# Side-chain choices in a nanobody against ribosomal protein uS19

An exposed glutamate, set on a helix between a histidine and a pair of leucines, marked the center of the nanobody's site on small ribosomal subunit protein uS19. Every structure and binding outcome described here came from computational prediction, not from measurement.

Target sequence: MPRSLKKGVFVDDHLLEKVLELNAKGEKRLIKTWSRRSTIVPEMVGHTIAVYNGKQHVPVYITENMVGHKLGEFAPTRTYRGHGKEAKATKKK

Starting nanobody (VHH) sequence: QLQLVESGGGLVQAGGSMRLSCAASRNIAGFRMGWHRQAPGKQRELVAKIILYFTDYADSVKGRFTISRDNTKNTVYLQMNSLKVEDTAVYYCAARPGIDAEDYWGQGTQVTVSS

Structure prediction before any mutation:
Amino acid sequence: MPRSLKKGVFVDDHLLEKVLELNAKGEKRLIKTWSRRSTIVPEMVGHTIAVYNGKQHVPVYITENMVGHKLGEFAPTRTYRGHGKEAKATKKK
Amino acid sequence: QLQLVESGGGLVQAGGSMRLSCAASRNIAGFRMGWHRQAPGKQRELVAKIILYFTDYADSVKGRFTISRDNTKNTVYLQMNSLKVEDTAVYYCAARPGIDAEDYWGQGTQVTVSS
Repeated sequence: MPRSLKKGVFVDDHLLEKVLELNAKGEKRLIKTWSRRSTIVPEMVGHTIAVYNGKQHVPVYITENMVGHKLGEFAPTRTYRGHGKEAKATKKK
Repeated sequence: QLQLVESGGGLVQAGGSMRLSCAASRNIAGFRMGWHRQAPGKQRELVAKIILYFTDYADSVKGRFTISRDNTKNTVYLQMNSLKVEDTAVYYCAARPGIDAEDYWGQGTQVTVSS
């Protein structure tokens, strides 16, 4: 476990406790969180975490290459696209 | 069915240092571990907590106390530096195995800081 993930790193306590509880049980239930600012830690890999984006919880499957990034990076906030009644679905940043 | 045993308490002069240990009877990796203290006539208060490798402290001890854990020994530590008379209390180790679980508590260890 890289120690650099601890310095300046934030993880919401309730999210972390839930992840660790499920790991101990060997379960992979969906975890809802509002904590967009939480850093993804190795213990989260393999979980699906539904991250709030201001409108809905977006399910995010956590992979190893996501460790060190913030959850909110994978649940982008909605971007205004004008008056469009039929805005084409596009990947938000 | 978890037992926690605190040790390392005793008498120390103000300005001194002391390290408390909390030995668990089984694996505590992944548990929320904490140190609480209760001074005479006061309510028990959280001093420090650790979940995985994330730590948090009461304002009254920030910069002076450090919580750590050694999962290979199933032990949690509280390093207390720059001790003050107001740090005098019984110190308790607590463990929470999951978000909805009840805490397990040790029996406590007395810390007395003399001026």

Residues were numbered sequentially along each chain, without an antibody numbering scheme. In the starting model, that glutamate, target Glu17, formed a salt bridge with binder Arg96 and touched binder Arg32, Ile51 and Ile99. The binder's CDR2 loop met target Asp13, Leu16 and their neighbors. Each design was made from, and compared with, the best so far, called the incumbent.

1. The design combining tyrosine 53 to tryptophan, glycine 98 to lysine and isoleucine 99 to lysine was predicted to perform far worse than the incumbent. Tyr53 had rested against target Met1 and Lys6, Gly98 had grazed Glu17 and Glu21, and Ile99 had covered His14 and Glu17. The variant could not be placed reliably, and no single mutation could be blamed.

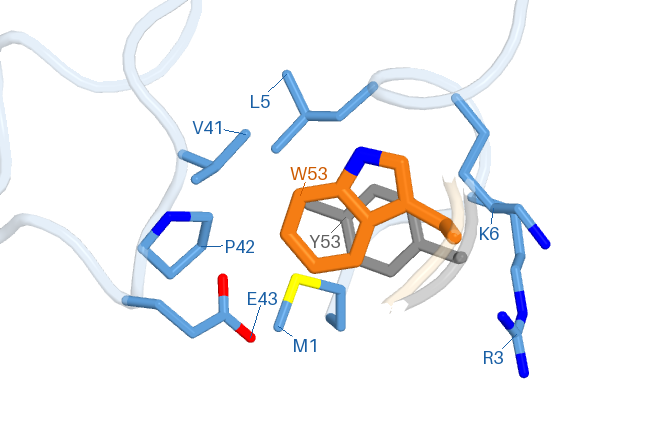
Tyrosine 53 to tryptophan is laid onto the incumbent's pose near target Met1, Lys6 and Glu43, with the old side chain gray, the new one orange and target residues blue. Only one of the repeated predictions is pictured each time, with dashes for its possible hydrogen bonds; the text counts only contacts that most of the models share.

2. Relative to the incumbent, arginine 96 to leucine seemed in the model to strongly disfavor complex formation. Leucine could not replace this CDR3 arginine's salt bridge to target Glu17, and no dependable pose emerged. The charge pair probably helped anchor the loop.

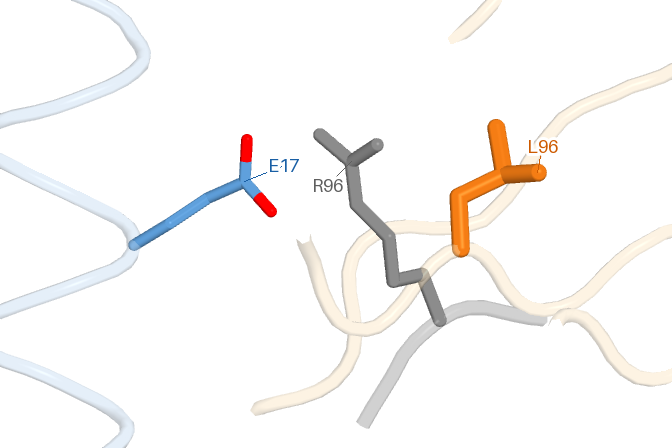
Arginine 96 to leucine is overlaid on the incumbent's pose beside target Glu17.

3. With glycine 30 to threonine in place, the binder was predicted to underperform the incumbent. Gly30, in CDR1, had only brushed target Leu20, yet the variant's placement became uncertain. So slight a contact did not explain the loss.

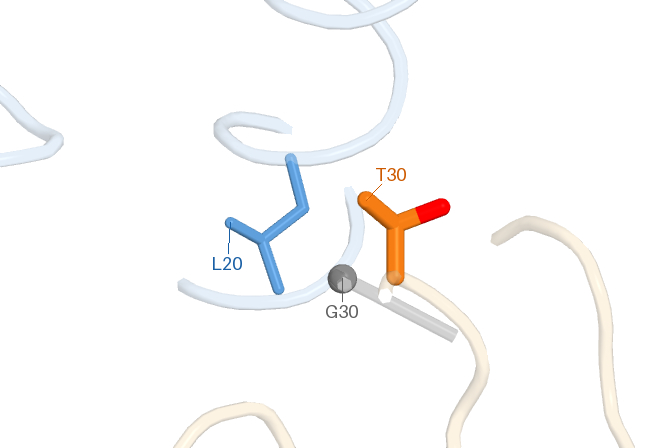
Glycine 30 to threonine is shown with target Leu20.

4. Per the model, leucine 52 to glutamate probably lowered affinity for the target. Leu52, in CDR2, had lain against target Leu16 and Glu43, and the variant found no convincing pose. A carboxylate would plausibly be unwelcome between a hydrocarbon side chain and another acid.

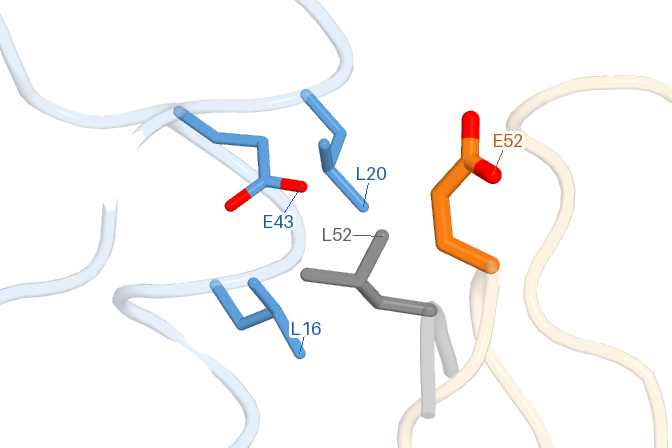
Leucine 52 to glutamate appears with target Leu16, Leu20 and Glu43.

5. The isoleucine 99 to valine design performed better in the prediction and became the incumbent. Ile99, in CDR3, had contacted target His14 and Glu17, whereas Val99 leaned on His14 and made a backbone hydrogen bond to Glu21. Being one carbon smaller may have let the loop settle more comfortably against the helix.

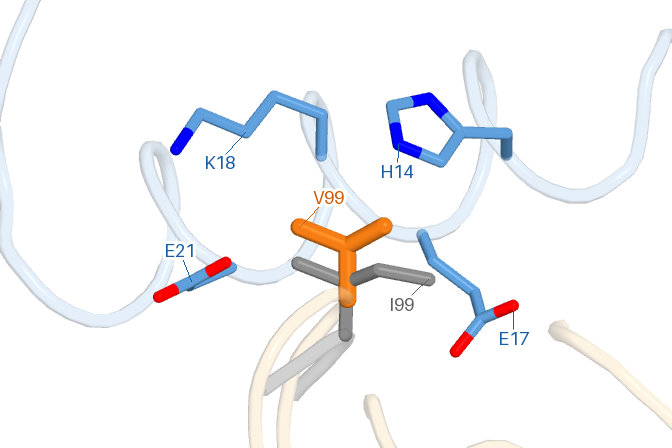
Isoleucine 99 to valine is shown among target His14, Glu17, Lys18 and Glu21.

6. Together, arginine 32 to histidine, arginine 96 to asparagine and glycine 98 to asparagine seemed to make the modelled complex much less favorable. All three original residues had bordered target Glu17, and the variant had no trustworthy pose. Losing the Arg96 salt bridge was a likely contributor, given design 2, but the effects were not separated.

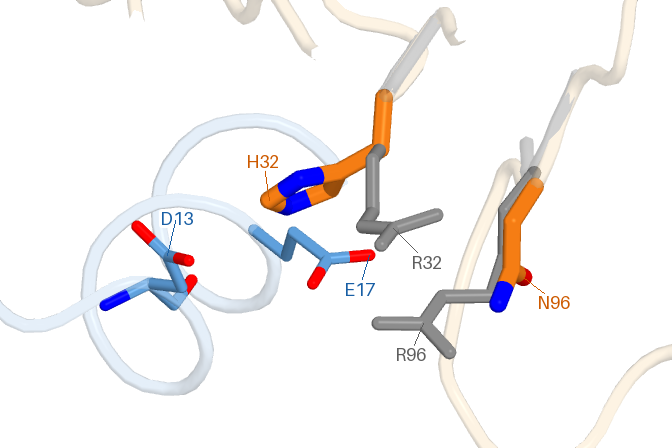
Arginine 32 to histidine and arginine 96 to asparagine are laid onto the incumbent's pose near target Asp13 and Glu17.

7. With phenylalanine 54 to isoleucine, the binder was computed to outperform the incumbent, and it took its place. In CDR2, Phe54 had spanned target Val9, Val11, Leu16 and Val41, while Ile54 reached only Val11 and Leu16. Elsewhere, binder Arg32 gained a salt bridge to target Asp13, as binder Leu52 left Leu16 and Tyr53 left Lys6. The smaller side chain may have allowed a shift worth more than the packing it gave up.

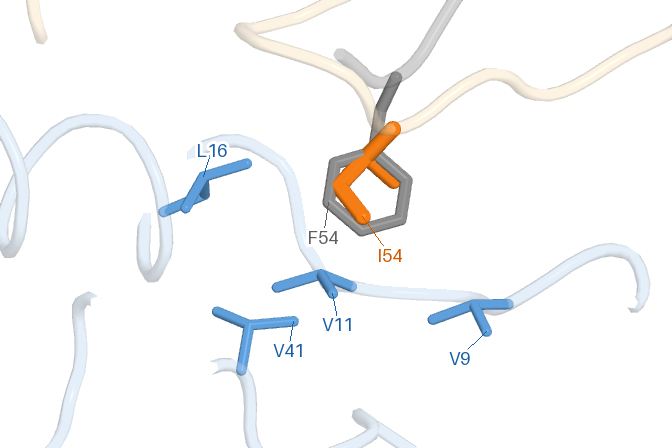
Phenylalanine 54 to isoleucine appears with target Val9, Val11, Leu16 and Val41.

8. According to the model, tyrosine 53 to glycine probably lowered affinity sharply. In the incumbent, Tyr53 now lay against target Leu5 and Glu43 and hydrogen-bonded to the latter. Glycine left the binder without a clear pose, perhaps because it both removed those contacts and loosened CDR2.

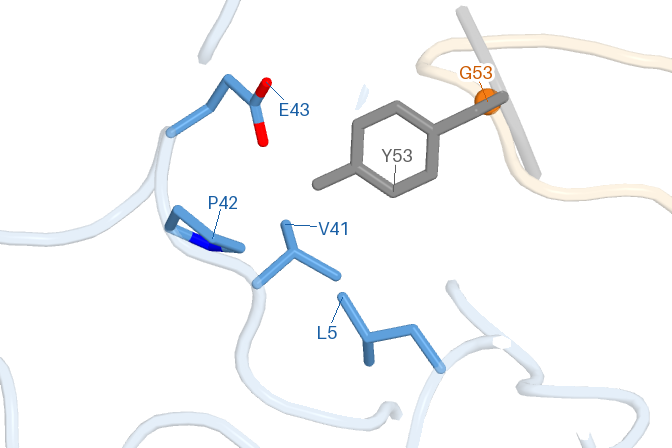
Tyrosine 53 to glycine is overlaid on the incumbent's pose near target Leu5, Val41 and Glu43.

9. Against the target, the lysine 49 to phenylalanine design was predicted to fare far worse than the incumbent. Lys49, in CDR2, had pressed against target Asp13 in a salt bridge. A bulky, uncharged ring could not pair with that carboxylate, which likely explained why no reliable complex was found.

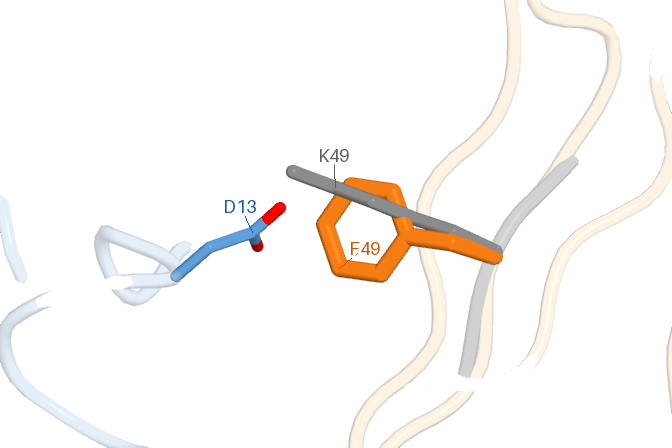
Lysine 49 to phenylalanine is laid onto the incumbent's pose beside target Asp13.

10. The combination of arginine 32 to lysine, isoleucine 54 to valine and valine 99 to proline seemed to favor complex formation in the model, and all three were carried forward. Lys32, in CDR1, preserved the salt bridge to target Asp13 and the contact with Glu17. Val54 kept target Leu16 but lost Val11. Val99 had by then been touching target His14, Glu17 and Lys18, and Pro99 added Glu21. Proline may also have stiffened CDR3, although the gain belonged to the set as a whole.

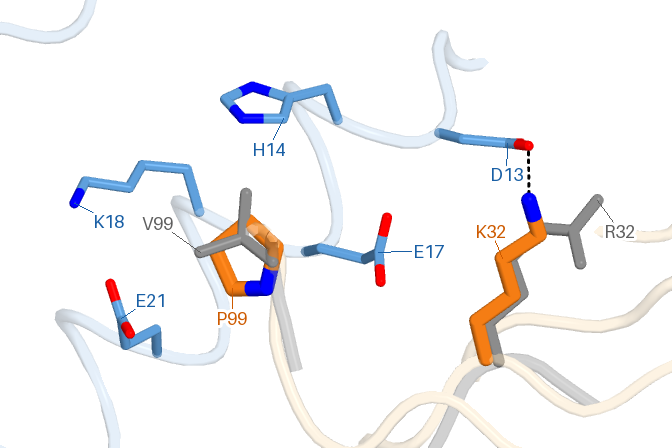
Valine 99 to proline and arginine 32 to lysine are shown with target Asp13, His14, Glu17, Lys18 and Glu21.

11. With glycine 30 to threonine on this new background, the binder roughly matched the incumbent in the prediction, and glycine was retained. Either residue merely skimmed target Leu20. Comparison with design 3 suggested that the cost of a mutation can depend on the surrounding sequence.

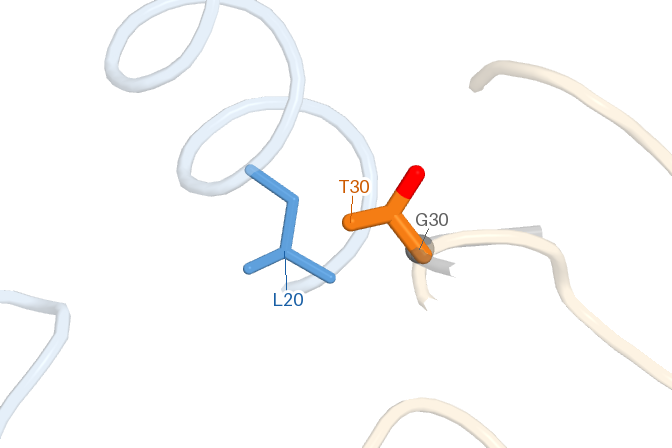
Glycine 30 to threonine appears beside target Leu20.

12. Per the model, glycine 98 to tyrosine probably reduced affinity. Gly98 had scarcely reached target Glu17, whereas Tyr98 packed against Glu21, so added contact did not mean a better design. The loop may have needed glycine's small size or backbone freedom.

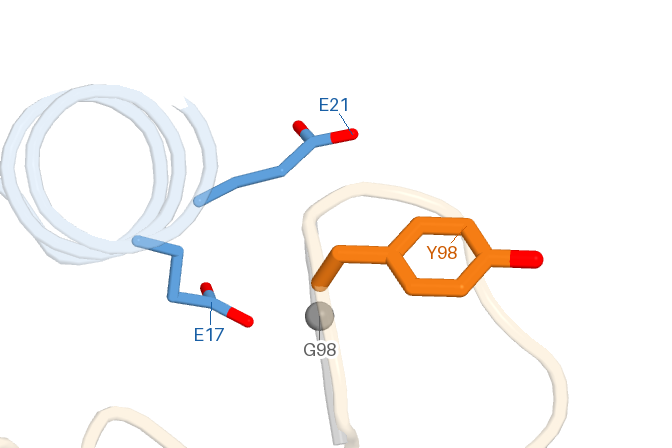
Glycine 98 to tyrosine is shown with target Glu17 and Glu21.

13. The design carrying valine 54 to serine, glycine 98 to leucine and aspartate 100 to asparagine was computed to perform far worse than the incumbent. Val54 had rested on target Leu16, while Gly98 and Asp100 had made glancing contact with target Glu17 and His14, respectively. No well-defined pose remained. A polar serine facing Leu16 and added bulk in CDR3 were both plausible causes, but neither was isolated.

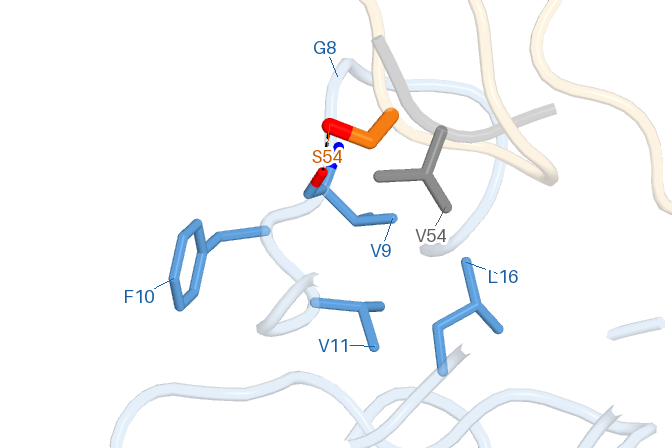
Valine 54 to serine appears near target Val9, Val11 and Leu16.

14. Relative to the incumbent, isoleucine 51 to leucine seemed to disfavor the predicted complex. Ile51, in CDR2, had sat across target Asp13, Leu16 and Glu17, and Leu51 exchanged Asp13 for Leu20. Since the two side chains are isomers, the difference probably lay in shape, with branching near the backbone fitting better.

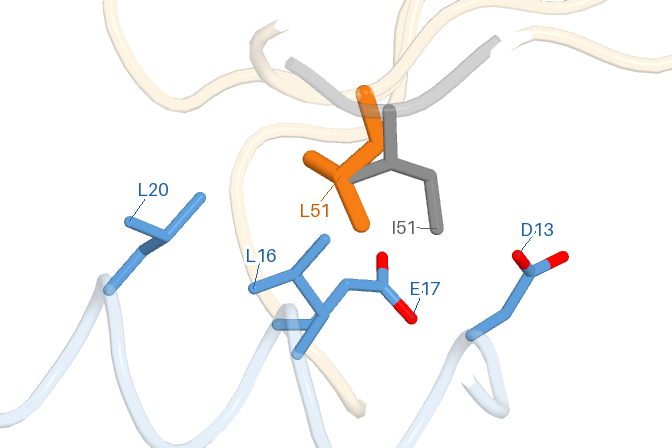
Isoleucine 51 to leucine is shown with target Asp13, Leu16, Glu17 and Leu20.

15. With proline 99 to methionine in place, the binder was predicted to underperform the incumbent by a wide margin. Met99 held on to target His14 and Lys18 but lost proline's contacts with Glu17 and Glu21. Together with design 5, this suggested that the helix face suited a compact residue better than a long, flexible one.

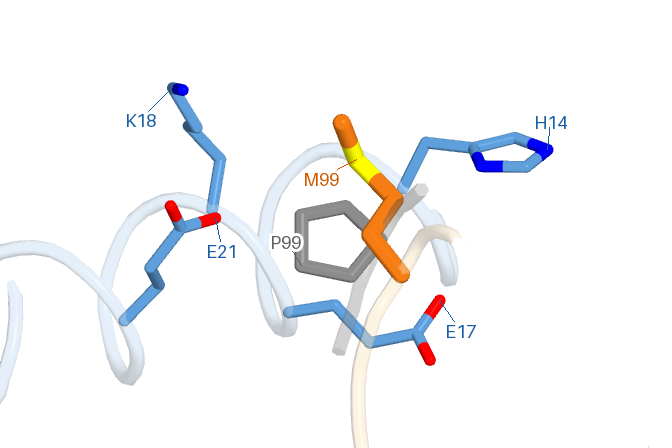
Proline 99 to methionine appears among target His14, Glu17, Lys18 and Glu21.

16. By the model's estimate, tyrosine 53 to aspartate probably lowered affinity greatly. Tyr53 had lain against target Val41 and Glu43, still hydrogen-bonded to the glutamate, whereas Asp53 made no lasting contact. The short acid presumably lacked the ring's reach and was repelled by Glu43.

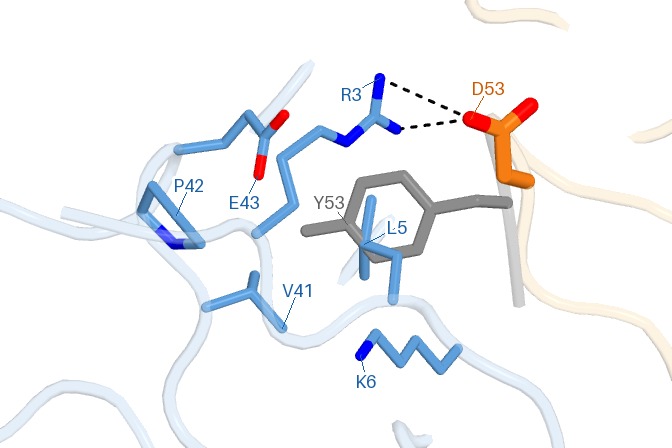
Tyrosine 53 to aspartate is shown near target Val41, Pro42 and Glu43.

Design 10 was the best overall. It differed from the start by arginine 32 to lysine, phenylalanine 54 to valine and isoleucine 99 to proline. It was predicted to be far better than the starting nanobody, although its interface was modelled with only moderate confidence.

Final sequence: QLQLVESGGGLVQAGGSMRLSCAASRNIAGFKMGWHRQAPGKQRELVAKIILYVTDYADSVKGRFTISRDNTKNTVYLQMNSLKVEDTAVYYCAARPGPDAEDYWGQGTQVTVSS

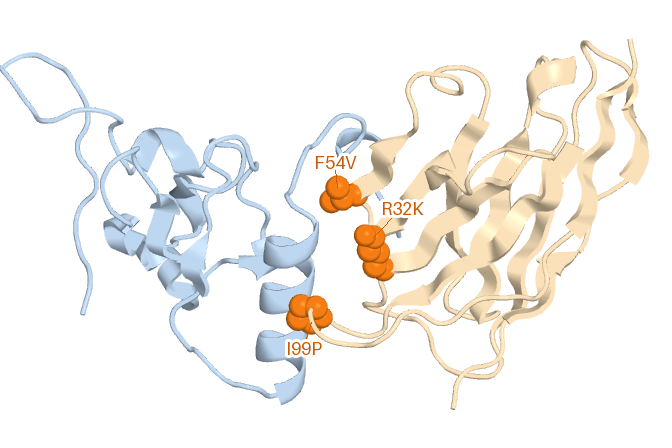
The whole final complex is shown with the target pale blue, the binder pale orange and the side chains that differ from the start as orange spheres.

The predictions favored a binder that met the target helix's acids with positive charge: Lys32 and Lys49 at target Asp13, and Arg96 at target Glu17. Around these pairs they favored compact nonpolar side chains, with Ile51 and a branched aliphatic residue at binder position 54 over target Leu16, and Pro99 along the stretch from His14 to Glu21. Near target Glu43, they preferred a hydrophobic Leu52 and the ring and hydrogen bond of Tyr53. They weighed against acids at binder positions 52 and 53, removal of the Tyr53 side chain, hydrophobic replacements for Lys49 or Arg96, leucine at 51, bulk at 98 and a long side chain at 99.